The starting design was a 68-residue, three-helix minibinder that laid its first helix along a largely hydrophobic surface of the target, a bacterial globin domain-containing protein.

Target sequence: MLSQKSIDIVKSTAPILKQNGLQITNKMYEIMFSNHPEVKEKFDMSAQADGSQPARLASAIYNYASKIDDLSALKPMVERIANRHVQTHVLPEEYSIVGSSLLQAMQDILGEVITDEVMAAWTEAYQALSDIFIAREHDIYQEQKSVIAP

Starting design: PSSHSLRGLFTVFFLILLYIFSGKNAESARETIELARRMLEEDESFSEADRQDIEDFIEFLEEEIEQQ

Co-folded model of the target and the binder:
Amino acid sequence: MLSQKSIDIVKSTAPILKQNGLQITNKMYEIMFSNHPEVKEKFDMSAQADGSQPARLASAIYNYASKIDDLSALKPMVERIANRHVQTHVLPEEYSIVGSSLLQAMQDILGEVITDEVMAAWTEAYQALSDIFIAREHDIYQEQKSVIAP
Amino acid sequence: PSSHSLRGLFTVFFLILLYIFSGKNAESARETIELARRMLEEDESFSEADRQDIEDFIEFLEEEIEQQ
Repeated sequence: MLSQKSIDIVKSTAPILKQNGLQITNKMYEIMFSNHPEVKEKFDMSAQADGSQPARLASAIYNYASKIDDLSALKPMVERIANRHVQTHVLPEEYSIVGSSLLQAMQDILGEVITDEVMAAWTEAYQALSDIFIAREHDIYQEQKSVIAP
Repeated sequence: PSSHSLRGLFTVFFLILLYIFSGKNAESARETIELARRMLEEDESFSEADRQDIEDFIEFLEEEIEQQ
């Protein structure tokens, strides 16, 4: 559960992350591939992309995180993205790898702005968002296993 | 068909975090669009699928601004 304190901290620090967003994401991928070279292939697919179906991740997550009222309005978007993650064999551990790499990148790029308190708040925000997808992806894996077994 | 990349998806994931927690208003949406466009312009690592994921997010934000 995302505390109001963490929400307030994330809200107050989000603007500086936006100002440095490109540097942060570049650093995030650098850290991730240095510490976890085994995931590089899944993240470093560039040439020969065939215009695969776009994801509407923003709409689904936006409504859920902002309201926390009802997932039914977001279900089609969460379903679409979670199925894509299942098709690519995204594992729950990979969400943790991305999360830790993002948080370290924020600290590396922004330094003293990223206090322990700021770090903790963004950790909670990332985990809340990733938990939604991990839970749905887990259900999709179970559904696929059940369909195949009978 | 099965060619895909997580780089675009997790980049969009990051942009969503920034947008949602900035208060999800027109100003935040415009700032987030600006960041996303800089990423598309300056990061040569994105595949076409990655770019499409980010462009879909931009389109979503443009629709949000229009509704305000």

Binder Phe10, Phe13, Phe14 and Leu17 sat at the center of the interface. The second helix lay near the target's Lys18 and Leu22, and the third reached its Arg84. All structures and changes in binding described here were computed, not measured. Each mutant was compared with the parent, the best design up to that point, and all replacements were in the binder.

R7I/F10W/S28A replaced an arginine salt-bridged to target Asp44, a phenylalanine against target Phe43, Tyr95 and Val98, and a serine hydrogen-bonded to target Lys18. The complex was predicted to be about as stable as before. The binder shifted, with Ile7 meeting target Tyr29 and Met32, and Trp10 reaching target Ile24, Met28 and Leu102. New packing may have offset the lost polar bonds.

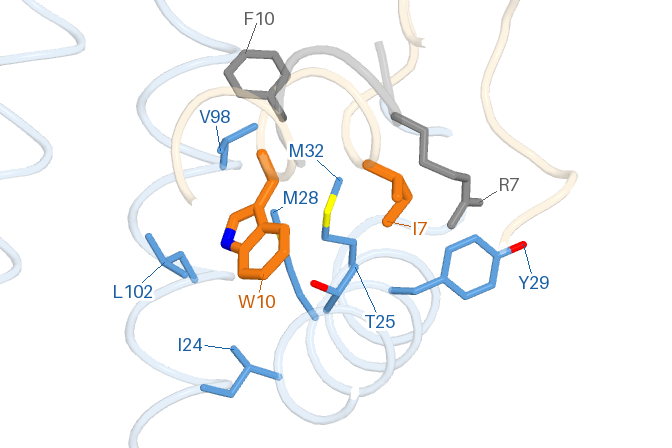
F10W and R7I near target Ile24, Met28, Tyr29 and Leu102, with old side chains gray, new ones orange and target residues blue. Here and below, any dashes link polar atoms that lie close in one sampled model; the discussion ignores those that don't recur across predictions.

R7L/K24G/S47N changed the same arginine, a lysine resting on target Ser66 and a serine grazing target Ser46. This mutant looked like a worse binder in the prediction. It had no reliable placement, so contacts could not explain why.

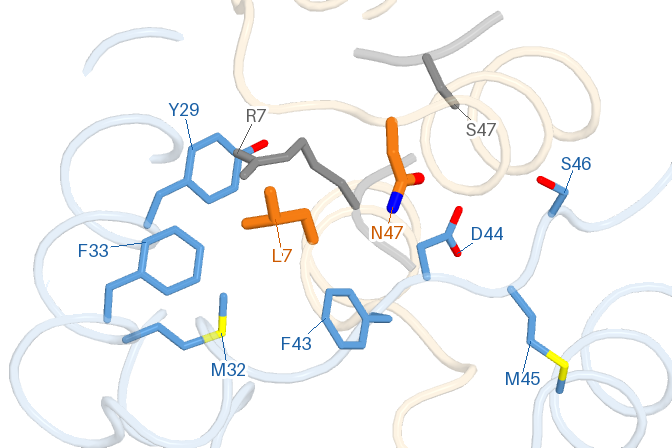
R7L and S47N near target Tyr29, Phe33, Asp44 and Ser46.

R7V/A49Q/F57M again replaced Arg7, along with an alanine skimming target Ser52 and Arg84 and a phenylalanine with no lasting target contact. The modelled interaction was weaker, and the binding position uncertain. Losing the salt bridge was an incomplete explanation, since the Ile7 mutant had tolerated that.

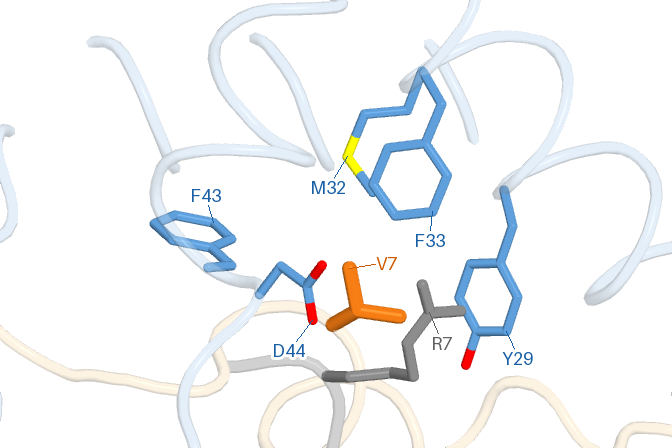
R7V near target Tyr29, Phe33 and Asp44.

H4F/R7S/E42Q combined another Arg7 replacement with changes to a histidine on target Thr88 and a glutamate on target Leu22. It was predicted to destabilize the complex. No dependable structure emerged, and the starting design remained the parent.

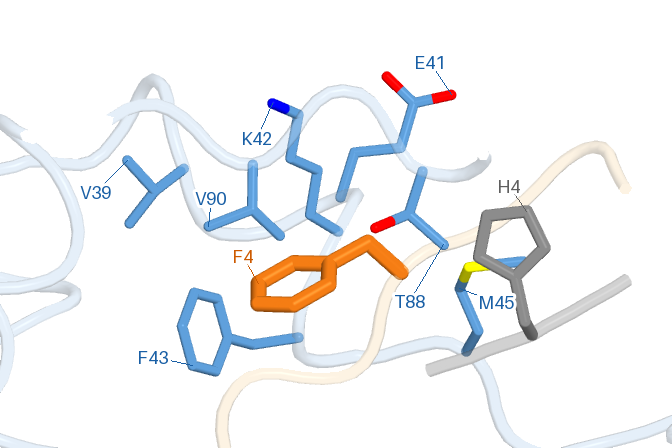
H4F, laid onto the parent's pose, near target Lys42, Phe43, Thr88 and Val90.

H4K/F10A/F13M altered that histidine and two central rings: Phe10, beside target Val98, and Phe13, against target Tyr126, Leu129, Ser130 and Phe133. It looked like a far better binder in the prediction and became the parent. The pose shifted, putting Ala10 on target Met32 and Val98 and Met13 on target Tyr95, Tyr126, Leu129 and Phe133. Lys4 added target Val90, while Leu6 left target Lys42 and Phe43 for Met32, Glu94 and Ile97. Less central bulk probably let the helix settle differently, though no replacement was tested alone.

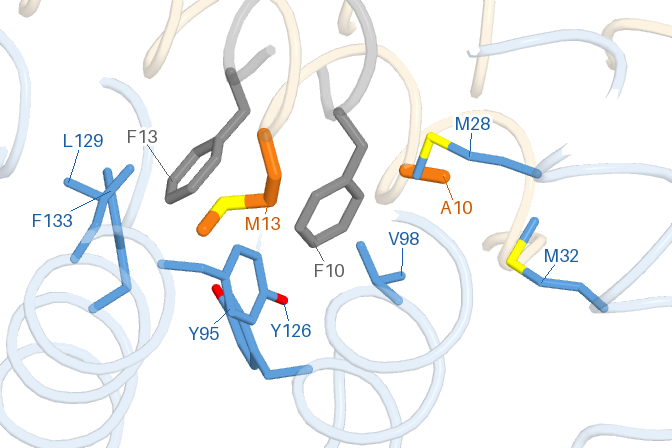
F13M and F10A among target Met32, Tyr95, Val98, Tyr126 and Phe133.

A10E/F21W/E59D replaced the new alanine, a phenylalanine on target Val10, Lys11 and Ala125, and a glutamate paired with target Arg80. The computed interaction was far weaker, with no trustworthy pose. Burying a charge beside target Met32 and Val98 was one plausible cost.

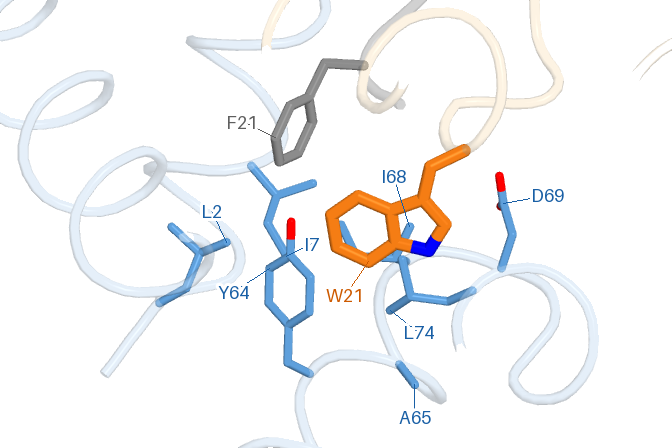
F21W, laid onto the parent's pose, near target Leu2, Ile7, Tyr64 and Ile68.

K4A/I20D/R38E changed residues that touched target Thr88 and Val90, Ile68 and Leu74, and Leu22, respectively. Predicted stability was essentially unchanged. Ala4 lost contact, Asp20 only brushed target Leu74, and Glu38 still lay on target Leu22. These edge positions appeared forgiving.

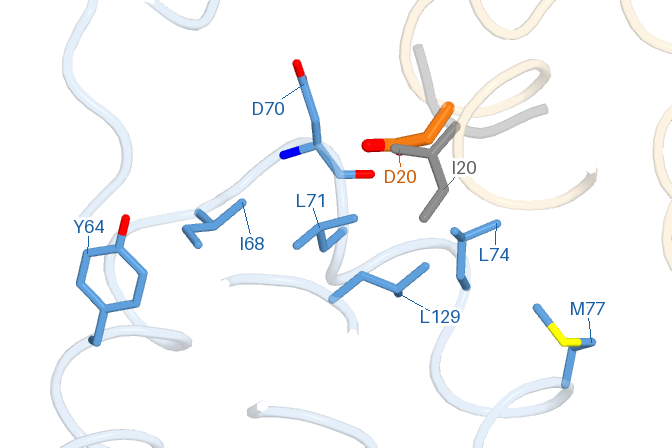
I20D near target Ile68, Asp70 and Leu74.

A10Y/M13I/M39N replaced the central alanine and methionine, plus a second-helix methionine on target Leu22 and Thr25. The mutant was modelled as a far worse binder and could not be placed with confidence. A ring at position 10 and a branched residue at 13 may have prevented the parent's seating.

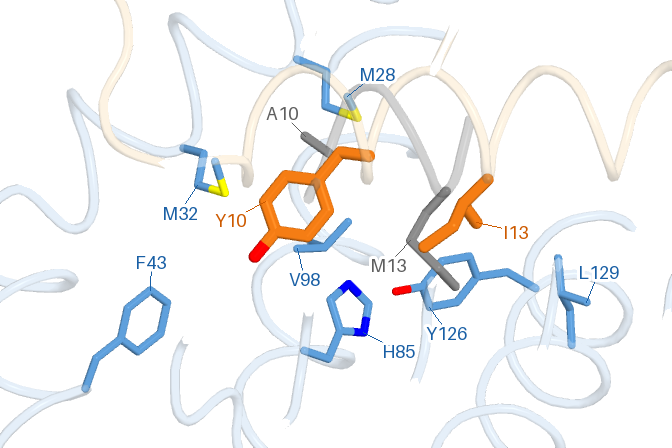
M13I and A10Y near target Met32, Val98, Tyr126 and Leu129.

K4L/M13W/M39L changed the lysine beside target Thr88 and the same two methionines. The predicted interaction was much weaker. Leu4 lost contact, Leu39 kept its partners, and Trp13 added target Ser130 to those of Met13. Contacts alone did not explain a loss this large, but the rigid indole may have fitted poorly.

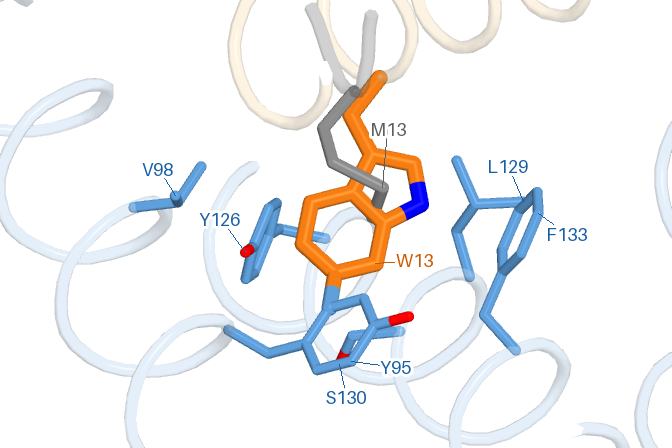
M13W among target Tyr95, Tyr126, Leu129, Ser130 and Phe133.

E31W/M39W/D56W put tryptophans in place of a glutamate salt-bridged to target Lys18, the methionine on target Leu22, and an aspartate grazing target Arg80 and Arg84. It was computed to destabilize the complex greatly. All three rings packed against the target, but the salt bridge vanished and binder Leu35 left target Leu22. Added bulk apparently could not make up for those losses.

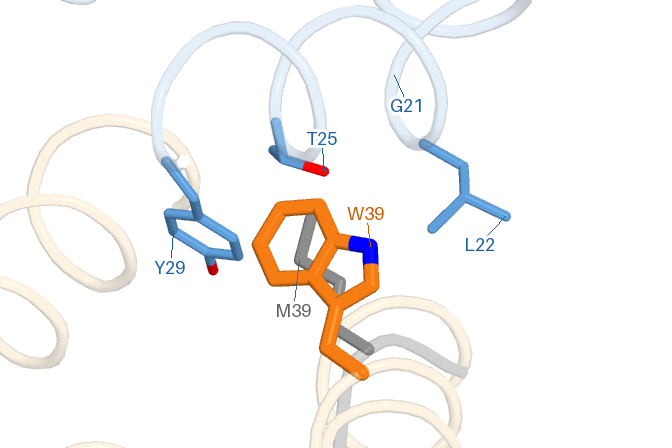
M39W near target Gly21, Leu22, Thr25 and Tyr29.

S2P/F14Y/S45R replaced a serine skimming target Thr88, a phenylalanine against target Leu17, Gly21, Ile24, Thr25 and Leu102, and a serine with no steady contact. It was predicted to be a better binder and became the parent. Tyr14 kept the ring's packing and added a hydrogen bond to the backbone of target Leu17. Pro2 grazed target Glu94, Ser3 now hydrogen-bonded to it, and Arg45 stayed free. Either new polar anchor could have helped.

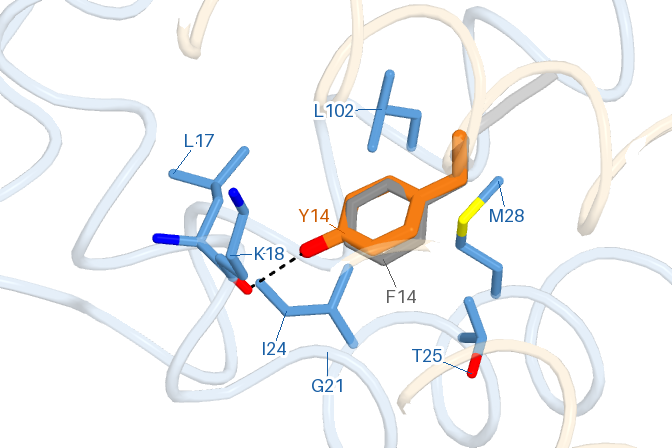
F14Y among target Leu17, Gly21, Ile24, Thr25 and Leu102.

L9F/L18S/K24R changed a leucine on target Val90, Glu94, Tyr95 and Val98, a leucine on target Leu17 and Lys18, and a lysine loosely near target Ala73. The modelled interaction was weaker. Phe9 added target His85 and Arg24 bonded to the backbone of target Ala73, but Ser3 lost its hydrogen bonds. That loss, or the smaller surface of Ser18, may have outweighed the gains.

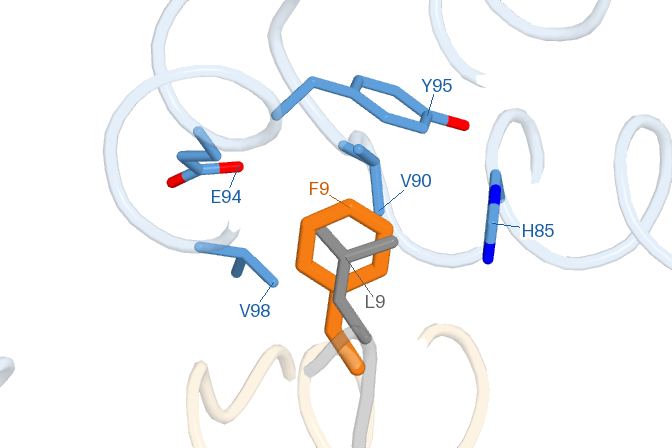
L9F near target His85, Val90, Glu94, Tyr95 and Val98.

M13F/F46Y/D56N restored the original ring in the pocket by target Tyr126, and replaced a phenylalanine on target Tyr29 and an aspartate now salt-bridged to target Arg84. A large destabilization was predicted. Phe13 made the same contacts as Trp13 had, Tyr46 lost its partner, and Asn56 traded the salt bridge for a hydrogen bond to target Arg80. The pocket again seemed to prefer a flexible chain, though the other losses offered rival explanations.

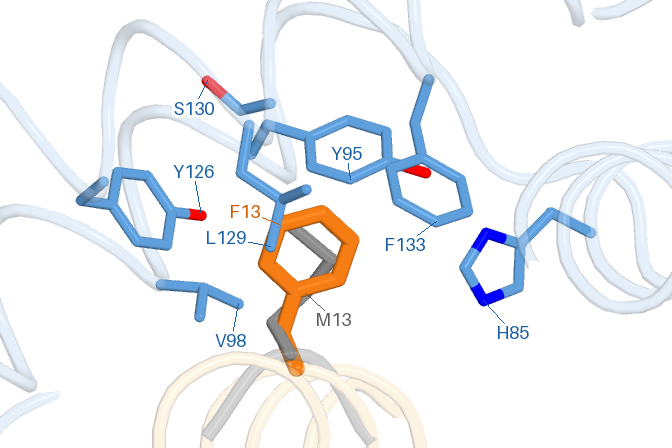
M13F among target Tyr95, Tyr126, Leu129, Ser130 and Phe133.

Y14D/K24I/A49G replaced the tyrosine bonded to target Leu17, the loosely placed lysine, and an alanine brushing target Thr88. It looked like a worse binder in the model. Asp14 hydrogen-bonded to target Thr25 but packed only on target Leu102, while Ile24 met target Asp70 and Ala73. A short, charged side chain probably left the ring's site underfilled.

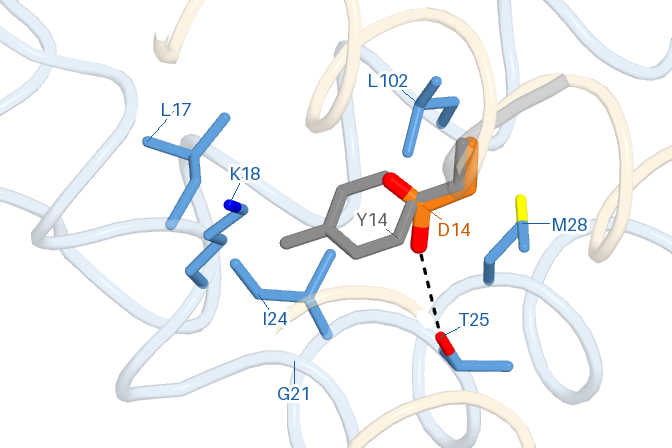
Y14D near target Leu17, Ile24, Thr25 and Leu102.

M13Q/L17Y/D53N changed the pocket methionine, a leucine on target Trp122, Tyr126 and Leu129, and an aspartate against target Arg84. The predicted interaction was weaker. Tyr17 and Asn53 gained hydrogen bonds to target Ser130 and Thr88, respectively, but Gln13 retained only target Tyr95. Flexibility without hydrophobicity seemed insufficient there.

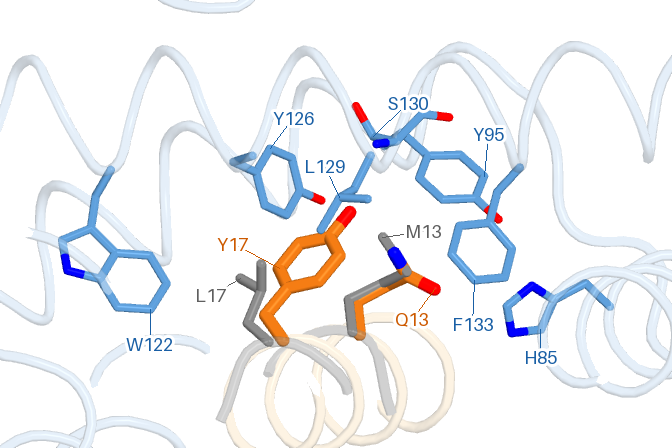
L17Y and M13Q near target Tyr95, Trp122, Tyr126 and Ser130.

L9I/K24G/I65E replaced the leucine by target Val90, the same lysine, and an isoleucine without steady target contact. Computed stability stayed about the same. Ile9 exchanged target Glu94 for His85 and kept its hydrophobic partners, suggesting that either aliphatic shape could serve.

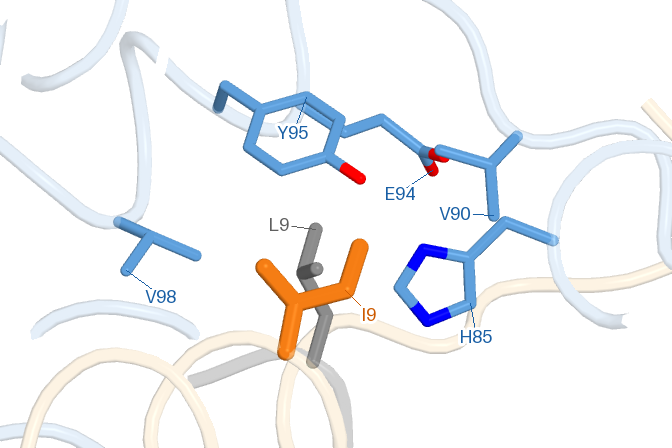
L9I near target His85, Val90, Tyr95 and Val98.

S5P/L18G/F21Y changed a serine grazing target Thr88, the leucine on target Leu17 and Lys18, and the phenylalanine by target Val10. This was predicted to be a far worse binder, and its placement was unreliable. Glycine, which offers no side chain and favors helices poorly, was one possible cause.

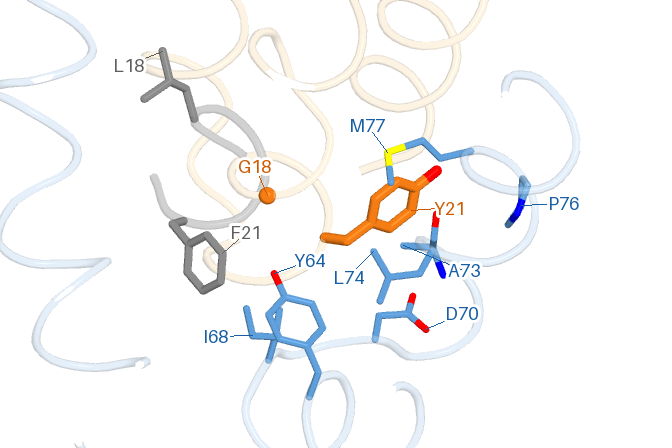
F21Y and L18G, laid onto the parent's pose, near target Tyr64, Ile68 and Leu74.

P2A/R7S/E63R replaced the proline near target Glu94, the arginine now on target Tyr29 and Phe33, and a glutamate paired with target Arg80. The modelled interaction was neither stronger nor weaker. Ser7 kept target Tyr29, Arg63 lost contact, and Ser3's hydrogen bonds disappeared while Lys4 gained packing. None of the lost contacts appeared indispensable.

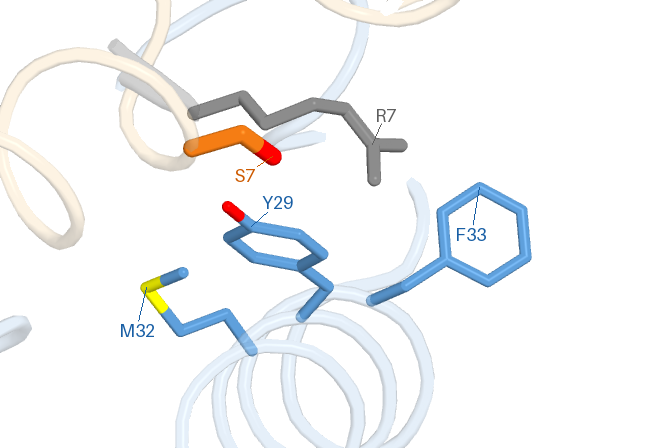
R7S near target Tyr29, Met32 and Phe33.

The best design overall was the S2P/F14Y/S45R mutant, which also carried H4K/F10A/F13M. It was predicted to bind far better than the start, with a confidently modelled interface.

Final design: PPSKSLRGLATVMYLILLYIFSGKNAESARETIELARRMLEEDERFSEADRQDIEDFIEFLEEEIEQQ

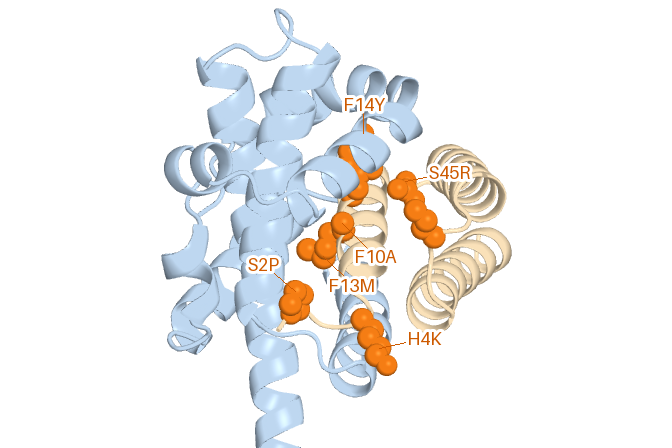
The final complex, with the target pale blue, the binder pale orange and side chains that differ from the start as orange spheres.

The predictions favored a first helix with carefully sized side chains, although replacements always came in groups and each preference was an inference. They favored alanine at position 10 against target Met32 and Val98, flexible, hydrophobic methionine at 13 among target Tyr95, Tyr126, Leu129 and Phe133, and tyrosine at 14, packing by target Ile24 and bonding to the backbone of target Leu17. Around these, the best model kept aliphatic residues at 6, 9, 16, 17 and 18 and phenylalanine at 21, with binder Glu31 and Asp56 pairing with target Lys18 and Arg84. Binder positions 4, 20, 24 and 38 looked adaptable, as did 7 in the final pose. The predictions argued against charge at 10 or 14, renewed bulk at 10, rings or a polar chain at 13, shrinking Leu18, and tryptophans around the rim, since additional contacts often came without better predicted binding.